# Editing a nanobody against pyridoxamine 5-phosphate oxidase

An arginine stood on a loop of the target, pyridoxamine 5-phosphate oxidase from Pseudomonadota, where it met acidic, basic and hydrophobic side chains of a designed nanobody all at once. Around it lay strands and loops rich in charged residues.

Target sequence: MSSEPLAADYRTLIANSQSLIIASSSESGVAEVSYAPFLDYQNTFYIYVSQLARHTGNMLQQRRASIMFIEPEAEAANPFARRRLVLECAVDEIEKLEATYAQLLDMLQDRFGETVAVLRVLADFHLLALTPVRGQYVAGFGKAFSIHVENGVLLPASQ

Starting nanobody: QVQLQESGGGLVQPGGSLRLSCAASGSISSILSMGWYRQTPGNQRELVATITIYGLIRYADSLKGRFTISRENAENTVYLQMNSLKPEDTAIYYCKYDLETSNRRVETYWGQGTQVTVSS

Backbone model:
Amino acid sequence: MSSEPLAADYRTLIANSQSLIIASSSESGVAEVSYAPFLDYQNTFYIYVSQLARHTGNMLQQRRASIMFIEPEAEAANPFARRRLVLECAVDEIEKLEATYAQLLDMLQDRFGETVAVLRVLADFHLLALTPVRGQYVAGFGKAFSIHVENGVLLPASQ
Amino acid sequence: QVQLQESGGGLVQPGGSLRLSCAASGSISSILSMGWYRQTPGNQRELVATITIYGLIRYADSLKGRFTISRENAENTVYLQMNSLKPEDTAIYYCKYDLETSNRRVETYWGQGTQVTVSS
């Protein structure tokens, strides 16, 4: 009951974003920050990333990443308390022989246009599914909320 | 510490059905996903189906809708219903569990495999 305005708030943050920020790590623990354009579909974020980028190897090997959506600096009333959603994700690769591969790339192409059409004929790109496991939403100063996942849906934690 | 046991394989005629199951035992931490892979001699294991703890189901395109993955409410057993079996489905079928460790890493466990043979 208590959660609908809060959930609408972080869903709007996602909806206003074209890319997400990624935190990944190498096998030896070296941190990497990066970003990718994404598709939000059926409670999963899909990204299409180059084999040459370090975040791709990190995510394929570790099968984990954290992602962030954050309000632009220009819109932030308090730089110490920017609105942001951080999600810990499990990572899976969607392979070309999977039933949904072409459909997901078609949706990415519908969203981002000709760049996806060019990239999808190359051999060295990987389609990754980022499935949220848990997270945190910061709505403002002193307004942090734990986020859990129930039946694929992001919900503020009841504590 | 985690042990996976497949069952339900065997010899079946073309067009027949089998139901595979895989039970996990031992120190079962947080399950992230469960799945089925298969392997023929001289080839790498190939995806058959996976299901995440959050309900995302993925199938190999080659199955043409003949197989269905499901899980128990307790989340320690995964099933594969295999219908309209063909000789090319003959393989060793392995279950796979991905678990989250206390350090929030993914750890993969494989079963020992169960033989499925489709022959007239």

Residues are numbered sequentially along each chain, not by an antibody scheme. The binder's CDR3 loop faced that arginine, target Arg63, while its CDR2 and framework reached other parts of the site. All structures and outcomes here were computed by a predictive model, and none was measured in an experiment. The starting nanobody served as the current lead until a variant surpassed it.

## Round 1: Arg58→Tyr

Arg58→Tyr in CDR2 was predicted to impair binding severely. The arginine had formed salt bridges with target Asp92 and Glu98, hydrogen-bonded to the Glu93 backbone and rested against Ile94. The variant could not be placed reliably, plausibly because a neutral ring cannot replace a positive charge in this acidic patch.

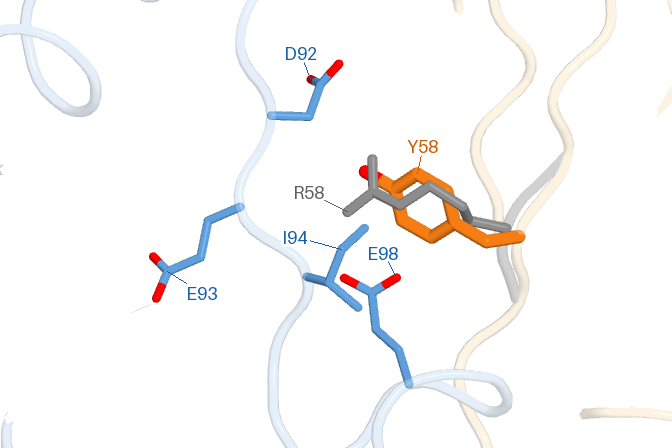
Arg58→Tyr overlaid on the lead's pose near target Asp92, Ile94 and Glu98, with the old side chain gray, the new one orange and target residues blue. Dashes in these pictures mark polar contacts in a single prediction; a bond that most other predictions lack is treated as absent in the text.

## Round 2: Arg58→Asp

With Arg58→Asp, predicted binding was far weaker, and no dependable complex emerged. Aspartate is short and negative, so it probably both forfeited the salt bridges to target Asp92 and Glu98 and repelled those residues.

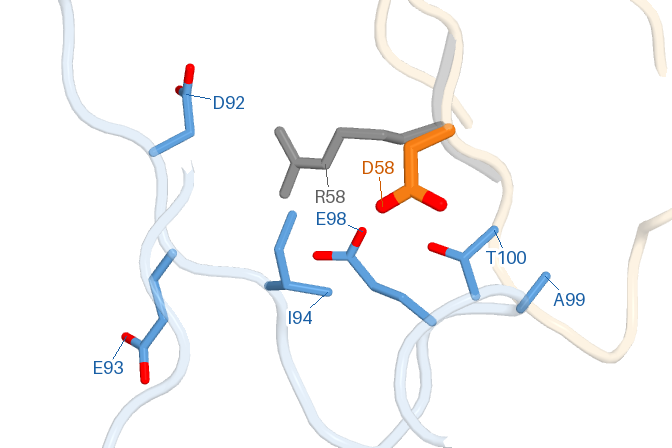
Arg58→Asp overlaid on the lead's pose beside target Asp92, Glu93 and Glu98.

## Round 3: Val106→Ala

Val106→Ala in CDR3 was predicted to be strongly deleterious. Valine had lain against target Arg63 and Arg64, and arginine offers a nonpolar stem as well as a charged tip. Alanine may have been too small to cover that surface, although its own contacts could not be established.

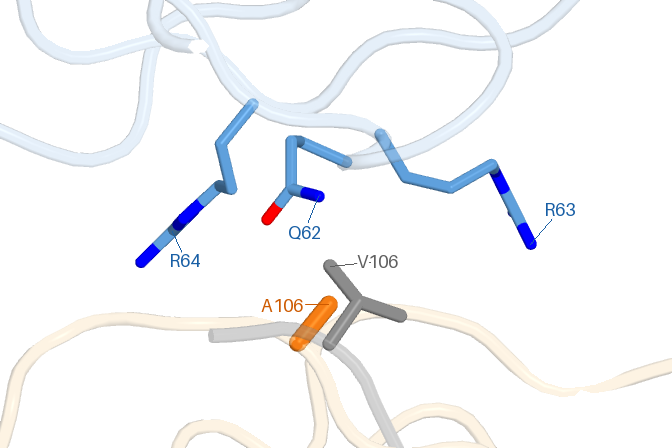
Val106→Ala with target Gln62, Arg63 and Arg64.

## Round 4: Lys96→Glu + Arg105→His

The CDR3 pair Lys96→Glu + Arg105→His made the nanobody much less likely to bind, by the model. Lys96 had sat near the like charge of target Arg63, and binder Arg105 had hydrogen-bonded to target Gln62. Glutamate could in principle relieve the repulsion, while the shorter histidine might lose the hydrogen bond. With no trustworthy structure and neither edit tried alone, their effects could not be separated.

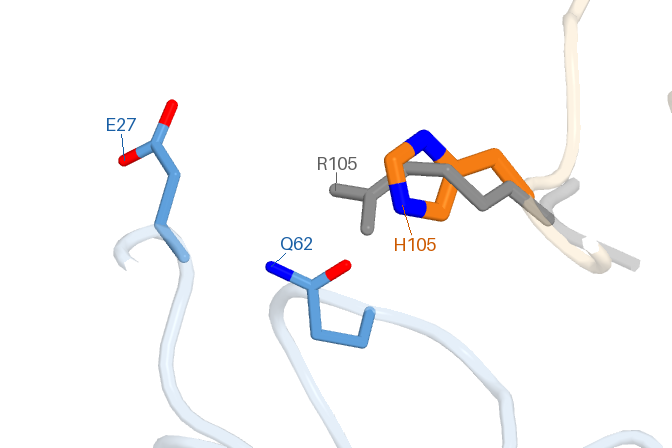
Arg105→His overlaid on the lead's pose near target Glu27 and Gln62.

## Round 5: Tyr54→Glu

After Tyr54→Glu in CDR2, the modelled interface deteriorated sharply. The tyrosine had leaned on target Val133 and Val149, whereas the variant's placement was uncertain. A carboxylate is costly to withdraw from water, and these hydrophobic neighbours presumably offered little in return.

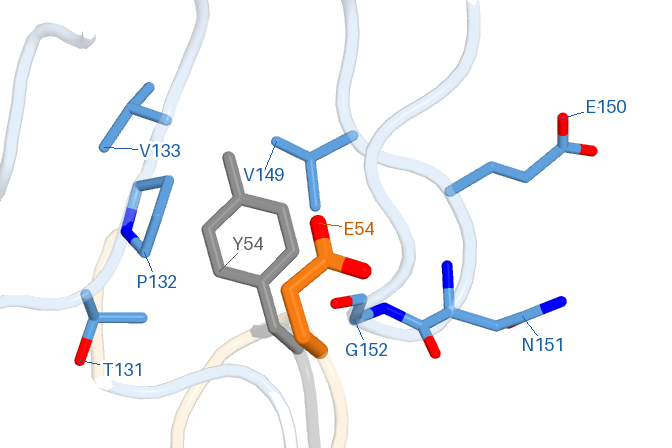
Tyr54→Glu overlaid on the lead's pose near target Pro132, Val133 and Val149.

## Round 6: Glu100→Met

Glu100→Met in CDR3 greatly weakened predicted binding. The glutamate had formed salt bridges with target Arg64 and Arg134, at the price of lying near Glu88. Methionine gave no convincing pose, suggesting that the attraction to the arginines outweighed that repulsion.

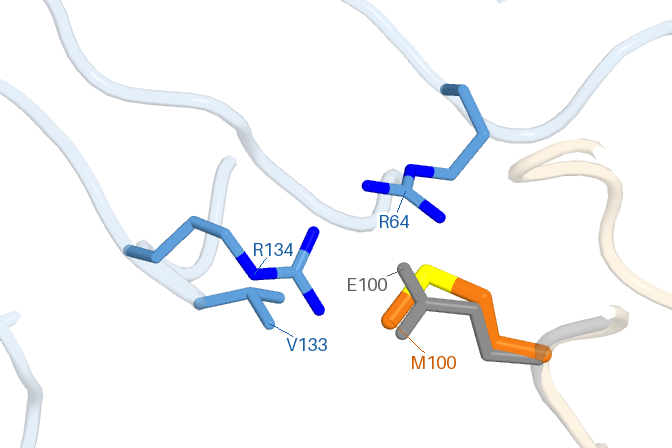
Glu100→Met overlaid on the lead's pose beside target Arg64 and Arg134.

## Round 7: Arg104→Tyr

Arg104→Tyr, also in CDR3, was predicted to be highly deleterious. The arginine had paired with target Glu88, lain against Arg134 despite their like charges, and hydrogen-bonded through its backbone to Arg64. The variant's binding mode was unresolved. Since tyrosine retains the same backbone groups, the lost salt bridge or a poorly fitting ring seemed the likelier cause.

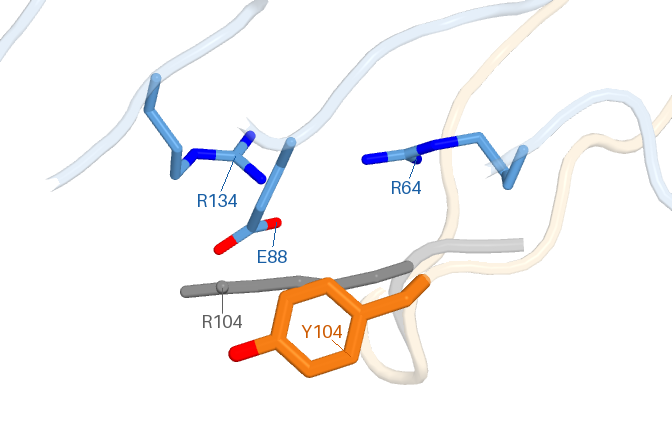
Arg104→Tyr overlaid on the lead's pose among target Arg64, Glu88 and Arg134.

## Round 8: Leu56→Met

Leu56→Met in CDR2 was predicted to improve binding, and the variant became the current lead. Leucine had only grazed target Thr44 and Tyr46, whereas methionine settled against Tyr41 and Gln42, perhaps because its unbranched chain reaches farther.

Nearby contacts shifted too. Binder Ile53 now met target Val149, and binder Tyr54 exchanged target Val133 for Asn43 and Thr131. The benefit may therefore have been spread across the loop.

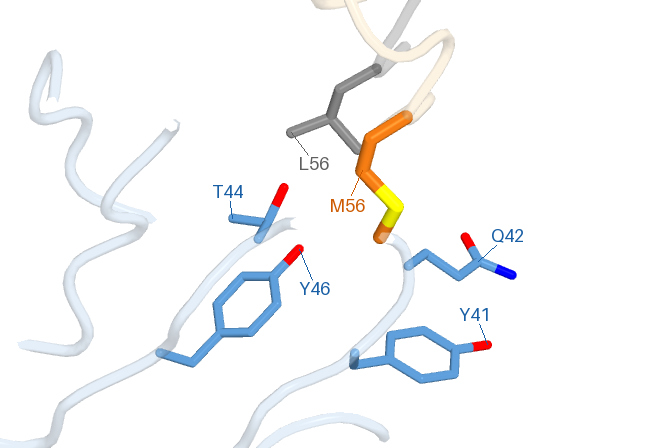
Leu56→Met with target Tyr41, Gln42, Thr44 and Tyr46.

## Round 9: Glu100→Pro

Made on the new lead, Glu100→Pro left predicted binding far weaker. Like methionine at this position, proline could not form salt bridges with target Arg64 and Arg134, and it yielded no reliable complex. It may also have distorted CDR3, but the missing charge would account for both results.

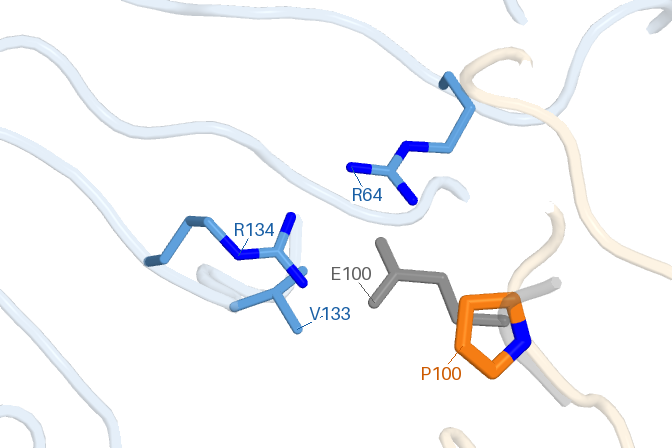
Glu100→Pro overlaid on the lead's pose near target Arg64, Val133 and Arg134.

## Round 10: Asp98→Ala

The model judged the CDR3 variant Asp98→Ala much less likely to bind. Aspartate had formed a salt bridge with target Arg63 while lying close to Asp92, and without it the nanobody found no well-defined position. Here too, a charge pair appeared to be worth more than a nearby like charge cost.

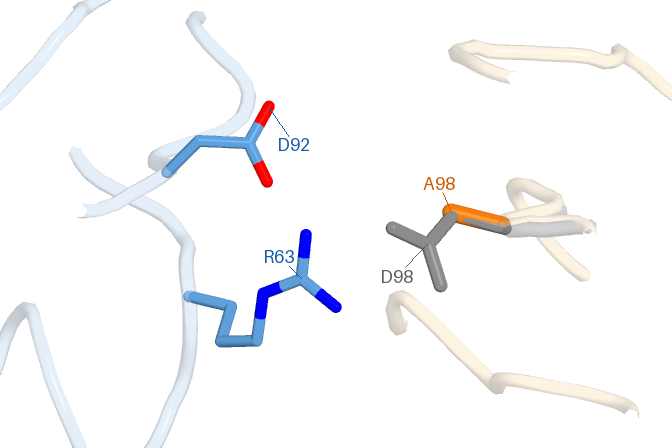
Asp98→Ala overlaid on the lead's pose beside target Arg63 and Asp92.

## Round 11: Arg58→His

Arg58→His was predicted to impair binding heavily. In the current lead, the arginine lay against target Ile94 and formed a salt bridge with Glu98. Histidine is shorter and mostly uncharged at neutral pH, so it probably could not sustain that pairing, though the complex was too uncertain to inspect.

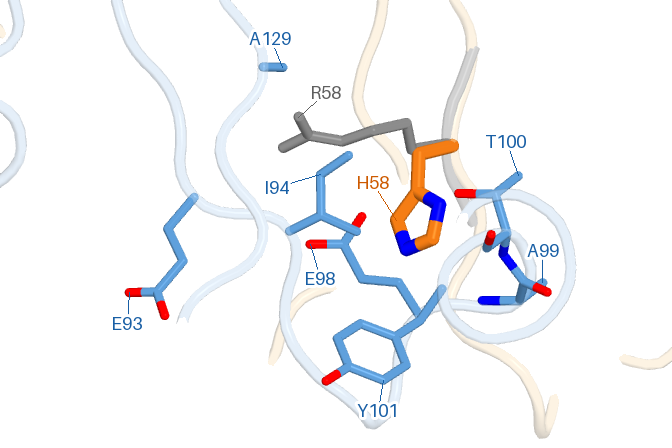
Arg58→His overlaid on the lead's pose near target Glu93, Ile94 and Glu98.

## Round 12: Tyr54→Phe

With Tyr54→Phe, the modelled interface deteriorated greatly. Tyrosine had by now nestled among target Asn43, Thr131, Pro132, Val149, Gly152 and Val153, donating a hydrogen bond to the Pro132 backbone. Phenylalanine lacks only the hydroxyl, yet gave no credible pose. This suggested that the ring was insufficient without its polar tip.

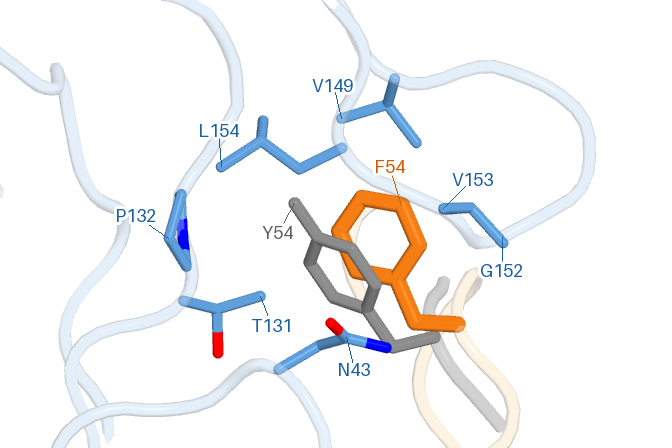
Tyr54→Phe overlaid on the lead's pose among target Asn43, Thr131, Pro132 and Val149.

## Round 13: Tyr54→Asn

With Tyr54→Asn, predicted binding was far stronger, and the edit joined Met56 in the current lead. Asparagine kept the hydrogen bond to the backbone of target Pro132, added one to that of Asn43, and still touched Thr131 and Gly152. Binder Arg58 regained its bonds to target Asp92 and the Glu93 backbone, while binder Ile53 and Met56 lost contact with target Val149 and Tyr41, respectively.

Position 54 thus seemed to need a hydrogen-bond donor more than aromatic bulk. Tyrosine and asparagine side chains can donate to a backbone carbonyl, while phenylalanine and charged glutamate cannot.

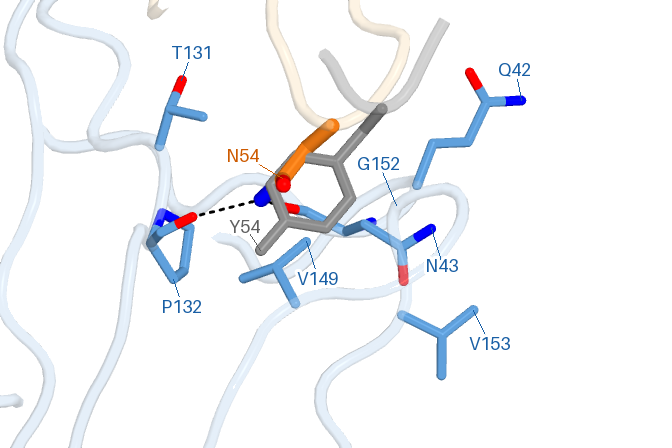
Tyr54→Asn with target Asn43, Thr131, Pro132 and Gly152.

## Round 14: Thr52→Asn + Met56→Leu

The CDR2 pair Thr52→Asn + Met56→Leu was predicted to be beneficial, and both edits were carried forward. Threonine had scarcely reached target Asp92 and Thr131, whereas asparagine hydrogen-bonded to Thr131. Methionine, which by then rested on target Tyr46, Ile94 and Ala129, gave way to the original leucine and its glancing contact with Thr44 and Tyr46. Binder Asn54 also lost its bond to target Asn43.

The new hydrogen bond may have outweighed these losses, but neither edit was tried alone on this lead, so the gain belonged to the pair.

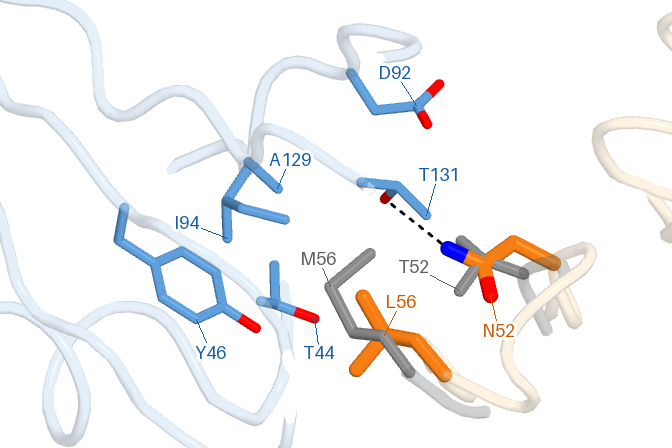
Thr52→Asn + Met56→Leu with target Thr44, Tyr46, Asp92, Ile94, Ala129 and Thr131.

## Round 15: Arg58→Ser

Arg58→Ser was predicted to be strongly deleterious and was not kept. Serine hydrogen-bonded to target Glu98 but lost the salt bridges, the bond to the Glu93 backbone and the packing against Ile94. Binder Asn54 also lost its bond to target Pro132. A small polar group apparently could not replace arginine's charge and reach.

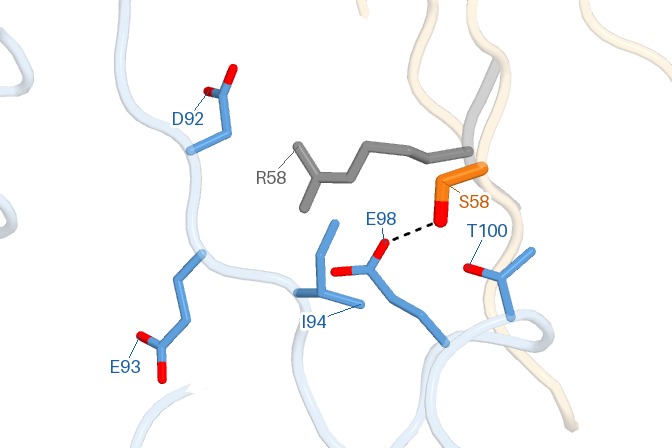
Arg58→Ser with target Asp92, Glu93, Ile94 and Glu98.

## The resulting design: Thr52→Asn + Tyr54→Asn

The best design came from round 14 and was far more likely to bind than the start, by the model. Because position 56 had returned to leucine, it differed only by Thr52→Asn + Tyr54→Asn. Its interface was predicted with confidence.

Final nanobody: QVQLQESGGGLVQPGGSLRLSCAASGSISSILSMGWYRQTPGNQRELVATININGLIRYADSLKGRFTISRENAENTVYLQMNSLKPEDTAIYYCKYDLETSNRRVETYWGQGTQVTVSS

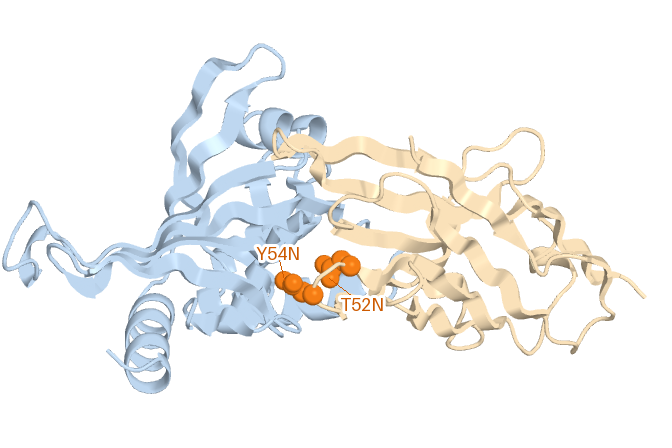
The whole final complex, with the target pale blue, the binder pale orange and the side chains that differ from the start as orange spheres.

## What this target wants from a binder

The predictions favored matching the target's charges patch by patch: binder Arg58 against target Asp92 and Glu98, binder Asp98 against target Arg63, binder Glu100 against target Arg64 and Arg134, and binder Arg104 against target Glu88. At binder position 106, valine's bulk was preferred to alanine beside target Arg63 and Arg64. Binder Tyr59 and Asp61 added backbone hydrogen bonds to target Ala99 and Leu97, although no edit tested them.

The predicted gains lay in CDR2. Position 54 favored a neutral donor for the backbone of target Pro132, with asparagine the best of those tried. Binder Asn52, which bonded to target Thr131, was favored together with Leu56, while methionine at 56 had helped in the starting context.

The predictions argued against neutralizing or reversing a salt-bridging residue, even one near a like charge, and against shrinking Val106, combining Glu96 with His105, or leaving binder position 54 without a side-chain donor.